Substitutions in a minibinder against a bacterial ArsR-type protein

The target, a bacterial HTH arsR-type domain-containing protein: MLQLKFNAIILNHMVEYNSDKLDAVFYALSDPTRRAMLITLADRKTCTVSELAEPFDMSFAAASKHVKVLEKASLLTRKVDGRKHFCTFSADRLDEAKNWMDFYKKYWSERLDALEALLQHGENNG

The starting minibinder, 66 residues long: SPREEFKGLPPARRAAIAIEAVDEAAKELARKVGSPELKREIQRGALLHKAVLILELYREREREDQ

Predicted complex (target, then binder):
């Protein structure tokens, strides 16, 4: 009873407070190219826009469009130094998302058990 | 074993594989659910999982750089 009431209060505040921020993160992560770019940034910490573009054989302009989406979601910061556009991974928004996921996992654990079973069907002992 | 071979991959490769597995499983489950609200909740949870996997990669790499 108390924990359910407490969770509902926290959920309402977090959803209301973070609606636009969460939408930006969801949109940014919905695209596999942007996810791959973000993996590269998480792995290397800092890359130029040109370096992020290279694995995809895309123009600087095309890569910049993806980078702007990531920047709007606060998943990276950008600094221009001469002709180079440096992108640095920003963890703060993802730390917030992890806190939200930990809260949602506790709330939705029973409903997600079937999903986990499907993911692990080949790991059952025979 | 597949798990031991997976653990031997570079951290960024491990994260990428895990993220794609979450994405594929969420898509498959969402197809089997009729409710639009349930589909959105499945996809939202999957996106949060992928975000955490990317964060875990960053934290692992940050520790290695020290």
């Amino acid at each position: 009873m108390l924990q359910l009431k407490f969770n509902a209060i926290i959920l309402n505040h977090m959803v209301e407070y973070n609606s636009d921020k969460l939408d930006a993160v969801f949109y940014a992560l919905s695209d596999p190219t942007r996810r791959a770019m973000l993996i590269t940034l998480a792995d290397r910490k800092t890359c130029t826009v040109s370096e992020l573009a290279e694995p995809f054989d895309m123009s600087f302009a095309a890569a910049s469009k993806h980078v702007k989406v990531l920047e709007k979601a606060s998943l990276l910061t950008r600094k221009v130094d001469g002709r180079k556009h440096f992108c640095t991974f920003s963890a703060d928004r993802l730390d917030e998302a992890k806190n939200w996921m930990d809260f949602y996992k506790k709330y939705w654990s029973e409903r997600l058990d079937a999903l986990e079973a499907l993911l692990q069907h080949g790991e059952n002992n025979g | 074993s597949p798990r031991e071979e997976f653990k031997g991959l570079p951290p960024a490769r491990r994260a990428a594989i895990a993220i794609e597995a979450v994405d594929e499983a969420a898509k498959e489950l969402a197809r089997k659910v009729g409710s639009p609200e349930l589909k959105r909740e499945i996809q939202r949870g999957a996106l949060l999982h992928k975000a955490v996997l990317i964060l875990e990669l960053y934290r692992e790499r940050e520790r290695e750089d020290q």

The site is mostly helical. The target presents a hydrophobic surface that includes Phe26, Leu29, Leu38, Ile39, Phe89, Leu94 and Met101, along with the charged Arg35, Asp43, Lys45 and Asp95. The binder covers it mainly with helix 3, with some help from helix 2. Every structure and outcome here comes from computational prediction, with nothing measured in a lab. Substitutions are always in the binder, and each round is made on and compared with the baseline, the best design so far.

Round 1 is p.Arg3Glu + p.Ala16Val + p.Leu57Tyr + p.Arg59Asp. Arg3, in helix 1, has no regular partner, and Ala16, in helix 2, grazes target Ile39. In helix 3, Leu57 rests on target Ile39 and Ala42, while Arg59 forms a salt bridge with target Asp95. The set is predicted to destabilize the complex severely, and the binder cannot be placed reliably. Charge repulsion at Asp95 or crowding by the tyrosine could contribute, but neither is tested alone.

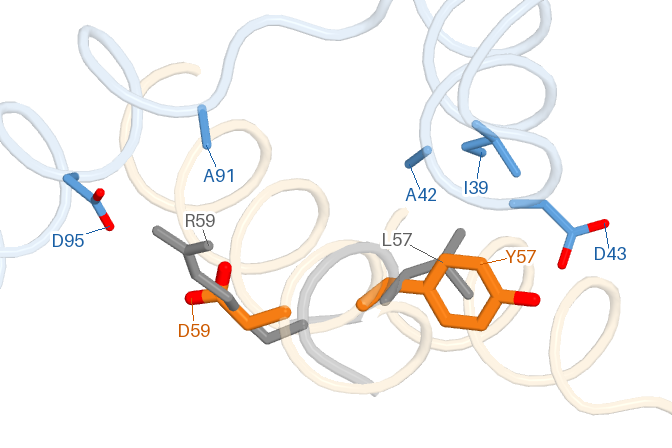
Substitutions p.Leu57Tyr + p.Arg59Asp, laid onto the earlier pose near target Ile39, Ala42 and Asp95, with old side chains gray, new ones orange and target residues blue. The close-ups each come from a single predicted structure, whose polar contacts are dashed; a bond that most other predictions lack is treated as absent in the text.

Round 2 makes p.Arg61Ile, late in helix 3. The arginine lies against target Asp43, pairing with its carboxylate and hydrogen bonding to its backbone. This is predicted to destabilize the complex. Isoleucine still touches Asp43 but can make neither polar interaction, which probably accounts for the loss.

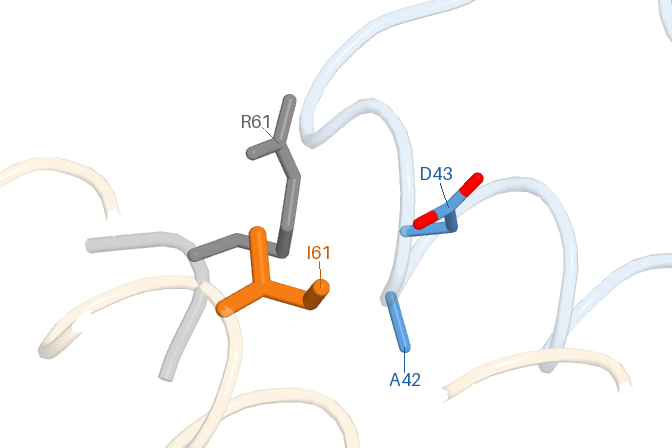
The site of p.Arg61Ile, with target Ala42 and Asp43.

Round 3 combines p.Leu29Met + p.Glu41Met + p.Leu47Ala + p.Arg59Leu. The binder's Leu29, in helix 2, meets target Leu115. In helix 3, Glu41 brushes target Trp108, Leu47 sits on target Phe26 and Leu29, and Arg59 pairs with Asp95. Predicted stability is about the same, so the baseline stays. Met29 and Leu59 have no lasting contacts, Met41 skims target Leu11, and Ala47 keeps only Phe26. A new salt bridge from binder Glu62 to target Lys45 may offset these losses, or the lost contacts may matter little.

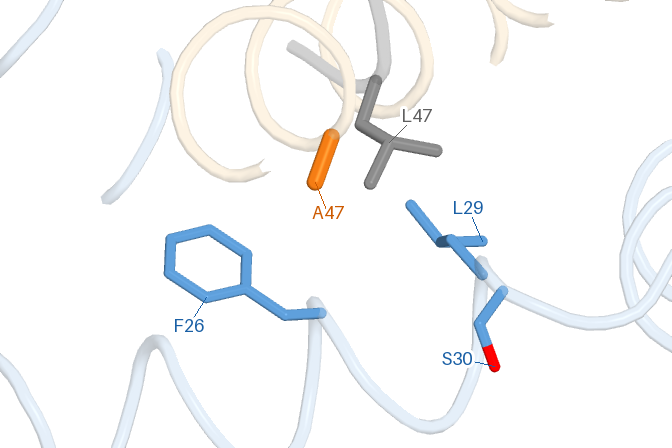
Substitution p.Leu47Ala beside target Phe26, Leu29 and Ser30.

Round 4 tries p.Arg3Met + p.Glu20Lys + p.Arg44Tyr + p.Leu55Ala. The first two positions have no consistent contact. In helix 3, Arg44 leans on target Phe26, and Leu55 on target Leu94, Asp95 and Lys98. A large destabilization is predicted. Positions 3 and 20 remain free and Tyr44 adds target Met14 and Trp100, but Ala55 reaches only Leu94. Lost packing at 55 is a plausible cause, though it cannot be separated from the other changes.

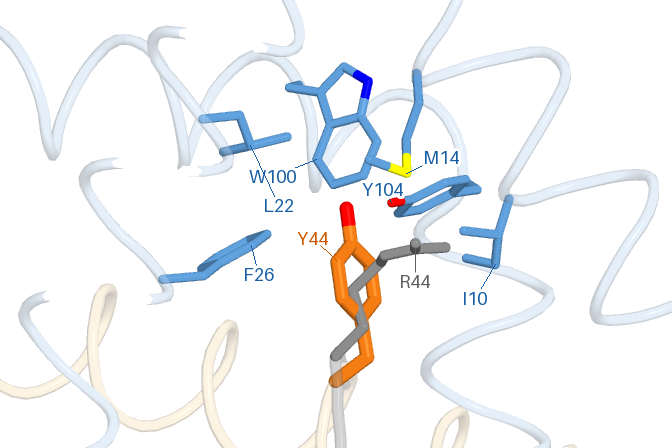
Substitution p.Arg44Tyr among target residues including Met14, Phe26 and Trp100.

Round 5 is p.Ala16Leu + p.Ala25Pro + p.Leu47Phe + p.Arg61Tyr. Ala25, in helix 2, has no regular partner, while Ala16 lies near target Ile39, Leu47 on target Phe26 and Leu29, and Arg61 on target Asp43. Together they are predicted to destabilize the complex greatly, leaving no trustworthy binding arrangement. Proline tends to break helices, and replacing Arg61 was already costly alone, so both are suspects.

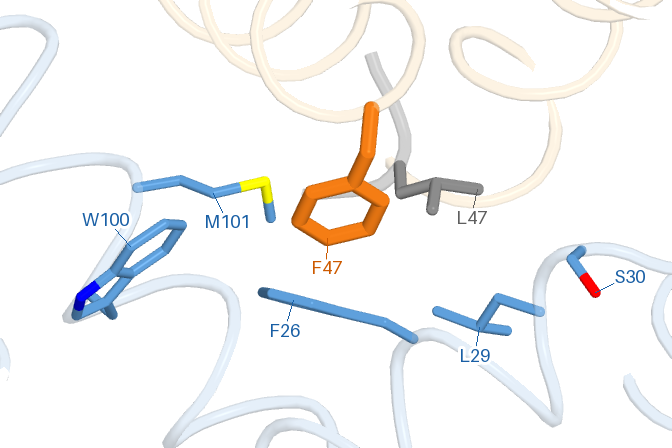
Substitution p.Leu47Phe, with target Phe26, Leu29 and Trp100.

Round 6 brings p.Asp23Asn + p.Arg44Lys + p.Ile54Gln + p.Arg61Lys. Asp23, in helix 2, pairs with target Arg35, and Ile54, in helix 3, fits against target Leu38 and Phe89. The two arginines meet Phe26 and Asp43, respectively. The complex is predicted to be much less stable, and the binder's position becomes uncertain. Three of the changes look conservative, but glutamine would put a polar amide against a hydrophobic surface. That may add to weakened polar interactions at 23 and 61.

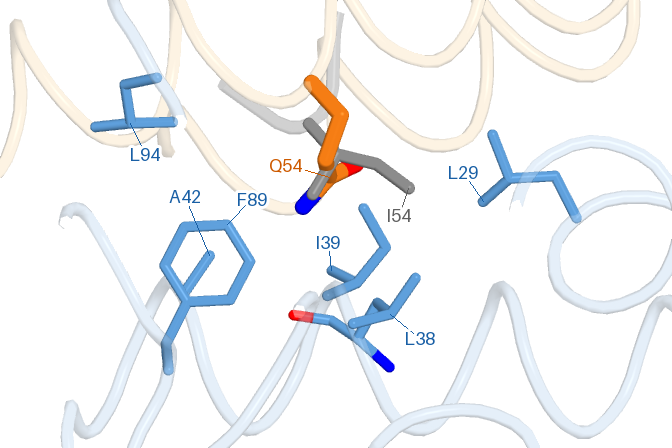
Substitution p.Ile54Gln amid target Leu38, Ile39, Phe89 and Leu94.

Round 7 makes p.Ile19Val in helix 2, where isoleucine presses on target Ile39. The change is predicted to stabilize the complex and enters the baseline. Valine, one carbon smaller, only grazes target Arg35 and Ile39, so the contacts do not explain the gain.

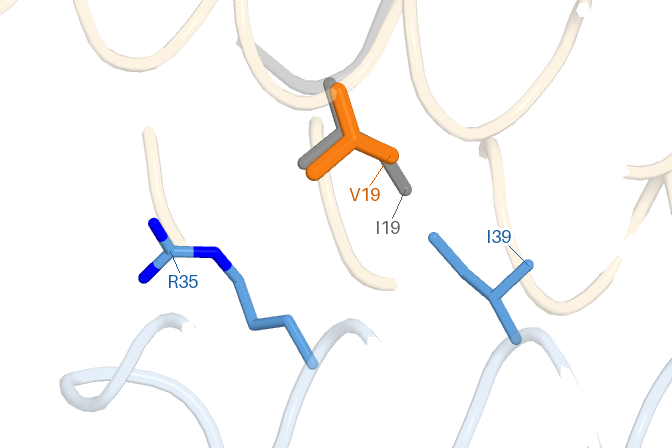
Substitution p.Ile19Val next to target Arg35 and Ile39.

Round 8 tries p.Arg13Glu + p.Ala18Ser + p.Gly45Leu + p.His49Gln, two in helix 2 and two in helix 3. None of the old residues consistently touches the target. The prediction is a more stable complex, and all four are carried forward. Leu45 now lies on target Met101 and Tyr104, and Gln49 brushes target Met101 and Lys105. Glu13 and Ser18 stay free, while binder Asp23 loses its salt bridge to Arg35. Leucine adds hydrophobic contact and suits a helix better than glycine, making it a likely contributor, although no variant isolates it.

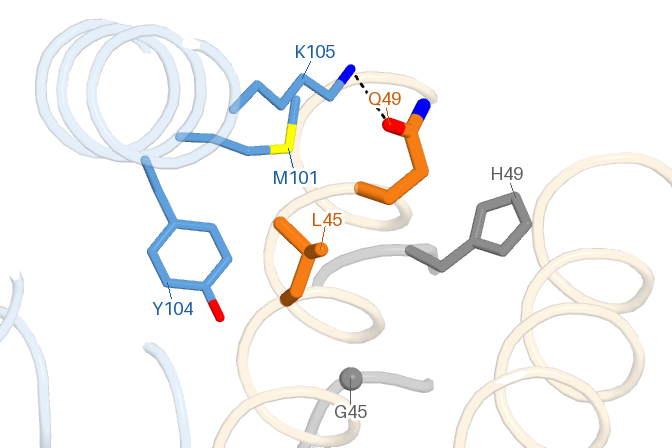
Substitutions p.Gly45Leu + p.His49Gln facing target Met101, Tyr104 and Lys105.

Round 9 is p.Lys50Met. This helix 3 lysine runs against target Arg35, bringing two positive charges close together. The substitution is predicted to stabilize the complex and is kept. Met50 preserves the contact, binder Val19 settles onto Arg35 and Ile39, and binder Asp23 closes up against Arg35. The likely explanation is that methionine offers a similarly long, flexible side chain without the repulsion.

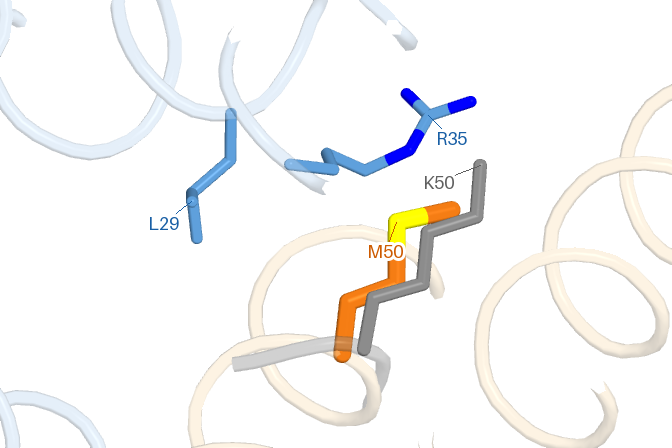
Substitution p.Lys50Met, with target Leu29 and Arg35.

Round 10 makes p.Asp65Leu near the binder's C terminus, where aspartate just reaches target Lys45. Predicted stability hardly moves, and the baseline stands. Leucine finds no lasting partner, suggesting that this position is peripheral.

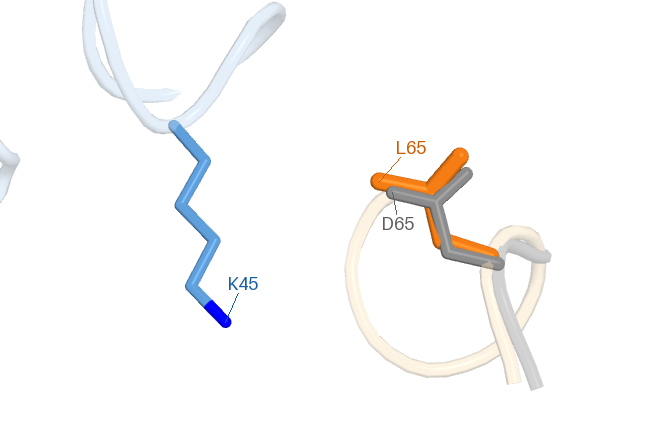
Substitution p.Asp65Leu near target Lys45.

Round 11 tests p.Leu47Glu, at the leucine covering target Phe26 and Leu29. It is predicted to be roughly neutral and is not kept. Glutamate retains both partners and adds target Ser30, while binder Leu45, Leu48 and Val52 lose contact with target Tyr104, Trp100 and Met101, respectively. Its methylene groups may stand in for part of the leucine, but it is unclear why the other losses cost so little.

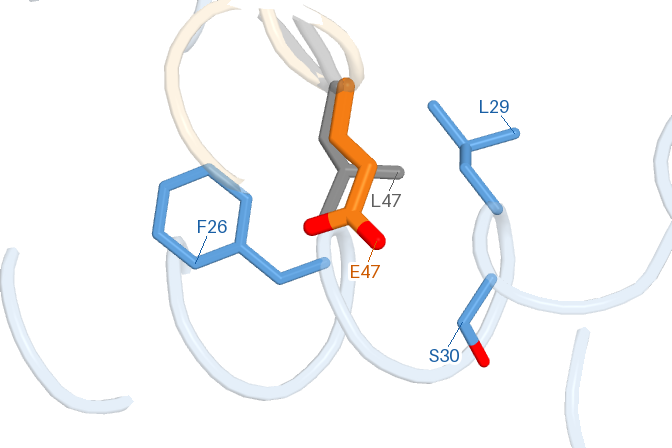
Substitution p.Leu47Glu against target Phe26, Leu29 and Ser30.

Round 12 is p.Leu55Arg, where leucine contacts target Leu94, Asp95 and Lys98. The complex is predicted to be about as stable as before, so leucine stays. Arginine keeps all those contacts and adds a salt bridge to Asp95. Its aliphatic stem probably replaces the leucine's packing, while the ion pair may only repay the cost of shedding water.

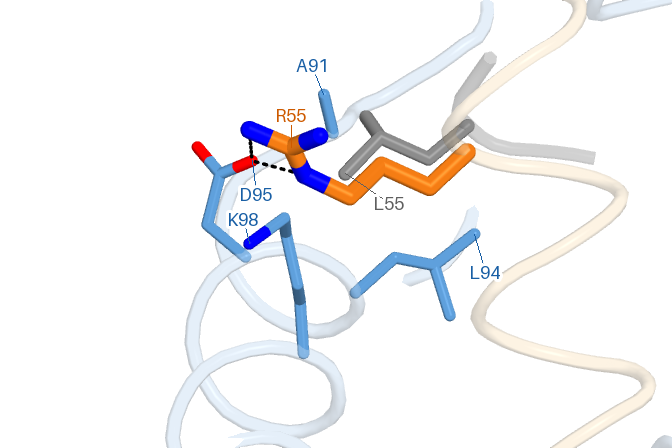
Substitution p.Leu55Arg beside target Leu94, Asp95 and Lys98.

Round 13 makes p.Asp65Glu, at the aspartate lightly touching target Lys45. No real change in stability is predicted, and the baseline is retained. The longer side chain forms a salt bridge with Lys45, but such a pair at a helix end is probably too exposed and mobile to add much.

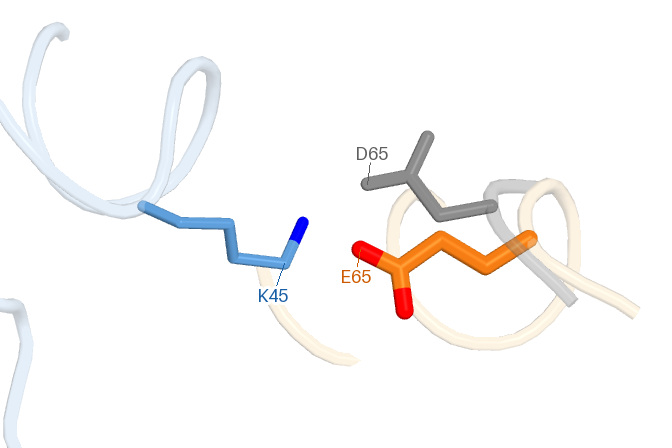
Substitution p.Asp65Glu and target Lys45.

Round 14 combines p.Arg44Asp + p.Met50Asp + p.Ala51Phe + p.Tyr58Trp, all in helix 3. Arg44 meets target Phe26, Met50 meets Arg35, and Ala51 lightly touches target Leu29, Leu94 and Ala97. Tyr58 nestles among target Ala42, Lys45, Phe89 and Ala91. This set is predicted to destabilize the complex strongly. Asp44 only skims Phe26, Trp58 loses Lys45, and Phe51 presses on the alanine's neighbors plus target Val25. Asp50 pairs with Arg35 and binder Glu41 with target Arg111, yet binder Val19, Glu20 and Asp23 each lose an interaction with Arg35. The phenyl ring may be too bulky, or Asp50 may draw Arg35 away from helix 2.

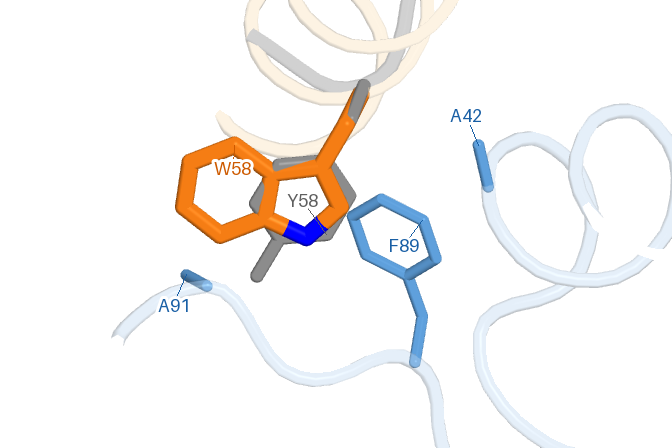
Substitution p.Tyr58Trp near target Ala42, Phe89 and Ala91, with the old binder laid onto the new pose.

Round 15 is p.Arg44Phe + p.Leu48Ala + p.Ile54Met + p.Leu55Phe. Arg44 touches target Phe26, and Leu48, a turn along helix 3, sits among target Phe26, Ala97, Trp100 and Met101. Ile54 covers target Leu38, Ile39 and Phe89, and Leu55 covers Leu94, Asp95 and Lys98. Predicted stability falls sharply. Both phenylalanines keep the old partners, with Phe55 adding target Ala91, but Ala48 loses Phe26 and Ala97, and Met54 trades Phe89 for target Leu29 and Arg35. Binder Leu45 gains target Leu112, and Arg59 loses its bridge to Asp95. Poorer central packing at 48 and 54 is a reasonable, though unproven, explanation.

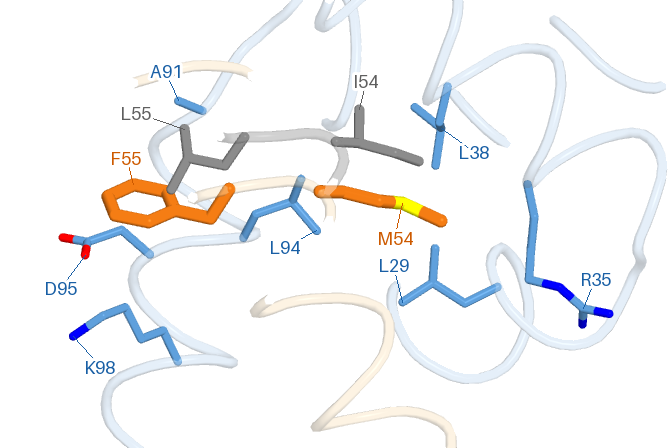
Substitutions p.Ile54Met + p.Leu55Phe, with target Arg35, Leu38, Leu94, Asp95 and Lys98.

Round 16 tries p.Ala16Asp + p.Pro36Glu + p.Leu45Phe + p.Met50Ala. Ala16 grazes target Ile39, Pro36 lies free at the start of helix 3, Leu45 rests on target Tyr104, and Met50 on Arg35. The combination is predicted to destabilize the complex heavily. Asp16 pairs with Arg35, Glu36 and Ala50 have no regular partners, and Phe45 leaves Tyr104 for target Met101, Trp108 and Leu112. Binder Leu29 and Leu47 gain target Leu115 and Ser30, but binder Ala12, Val19 and Asp23 lose packing against Asp43, Ile39 and Arg35. This suggests that helix 2 shifts unfavorably, without showing which substitution moves it.

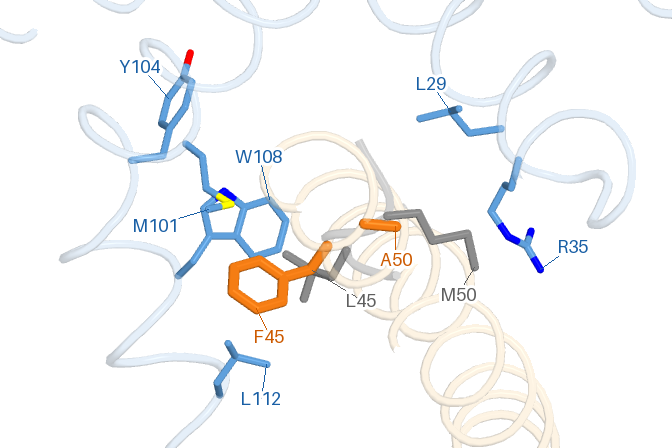
Substitutions p.Leu45Phe + p.Met50Ala, with target Arg35, Met101, Tyr104, Trp108 and Leu112.

Round 17 makes p.Gln49Ile, where glutamine brushes target Met101 and Lys105. Predicted stability is essentially unchanged, and glutamine stays. Isoleucine only skims Met101, so it probably buries too little surface to help.

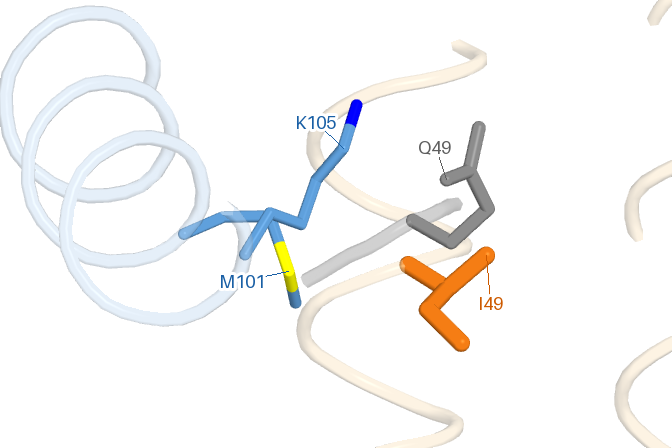
Substitution p.Gln49Ile near target Met101 and Lys105.

The best design is the baseline from round 9, carrying p.Arg13Glu + p.Ala18Ser + p.Ile19Val + p.Gly45Leu + p.His49Gln + p.Lys50Met. It is predicted to form a far more stable complex than the starting design, with a confidently modelled interface.

Its sequence is: SPREEFKGLPPAERAAISVEAVDEAAKELARKVGSPELKREIQRLALLQMAVLILELYREREREDQ

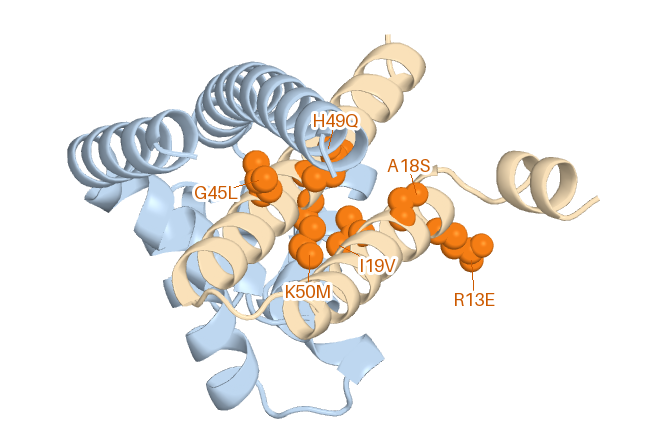
The whole final complex, with the target pale blue, the binder pale orange and side chains that differ from the start as orange spheres.

Against this target, the predictions favor a helix with a closely fitted hydrophobic face. Binder Leu48 and Val52 cover the region around target Phe26 and Met101, and Leu45 extends the face to target Tyr104. Binder Ile54, Leu57 and Tyr58 cover the patch formed by target Leu38, Ile39, Ala42 and Phe89. Position 55 appears to need a side chain long enough to span target Leu94 to Lys98, which leucine and arginine both do. Much of this rests on contacts and combined substitutions. The single substitutions give clearer preferences: arginine over isoleucine at 61 facing target Asp43, methionine over lysine at 50 beside target Arg35, and valine over isoleucine at 19. In the best design, binder Glu20 and Asp23 supply the negative charge for Arg35.

The predictions argue against placing a positive charge next to Arg35 or giving up the polar hold on Asp43. More tentatively, they disfavor small or polar residues at the hydrophobic center, bulky aromatics forced into it, and proline within a helix. Binder positions 47, 49 and 65 tolerate the single substitutions tried, and extra salt bridges from 55 or 65 bring no predicted gain in stability.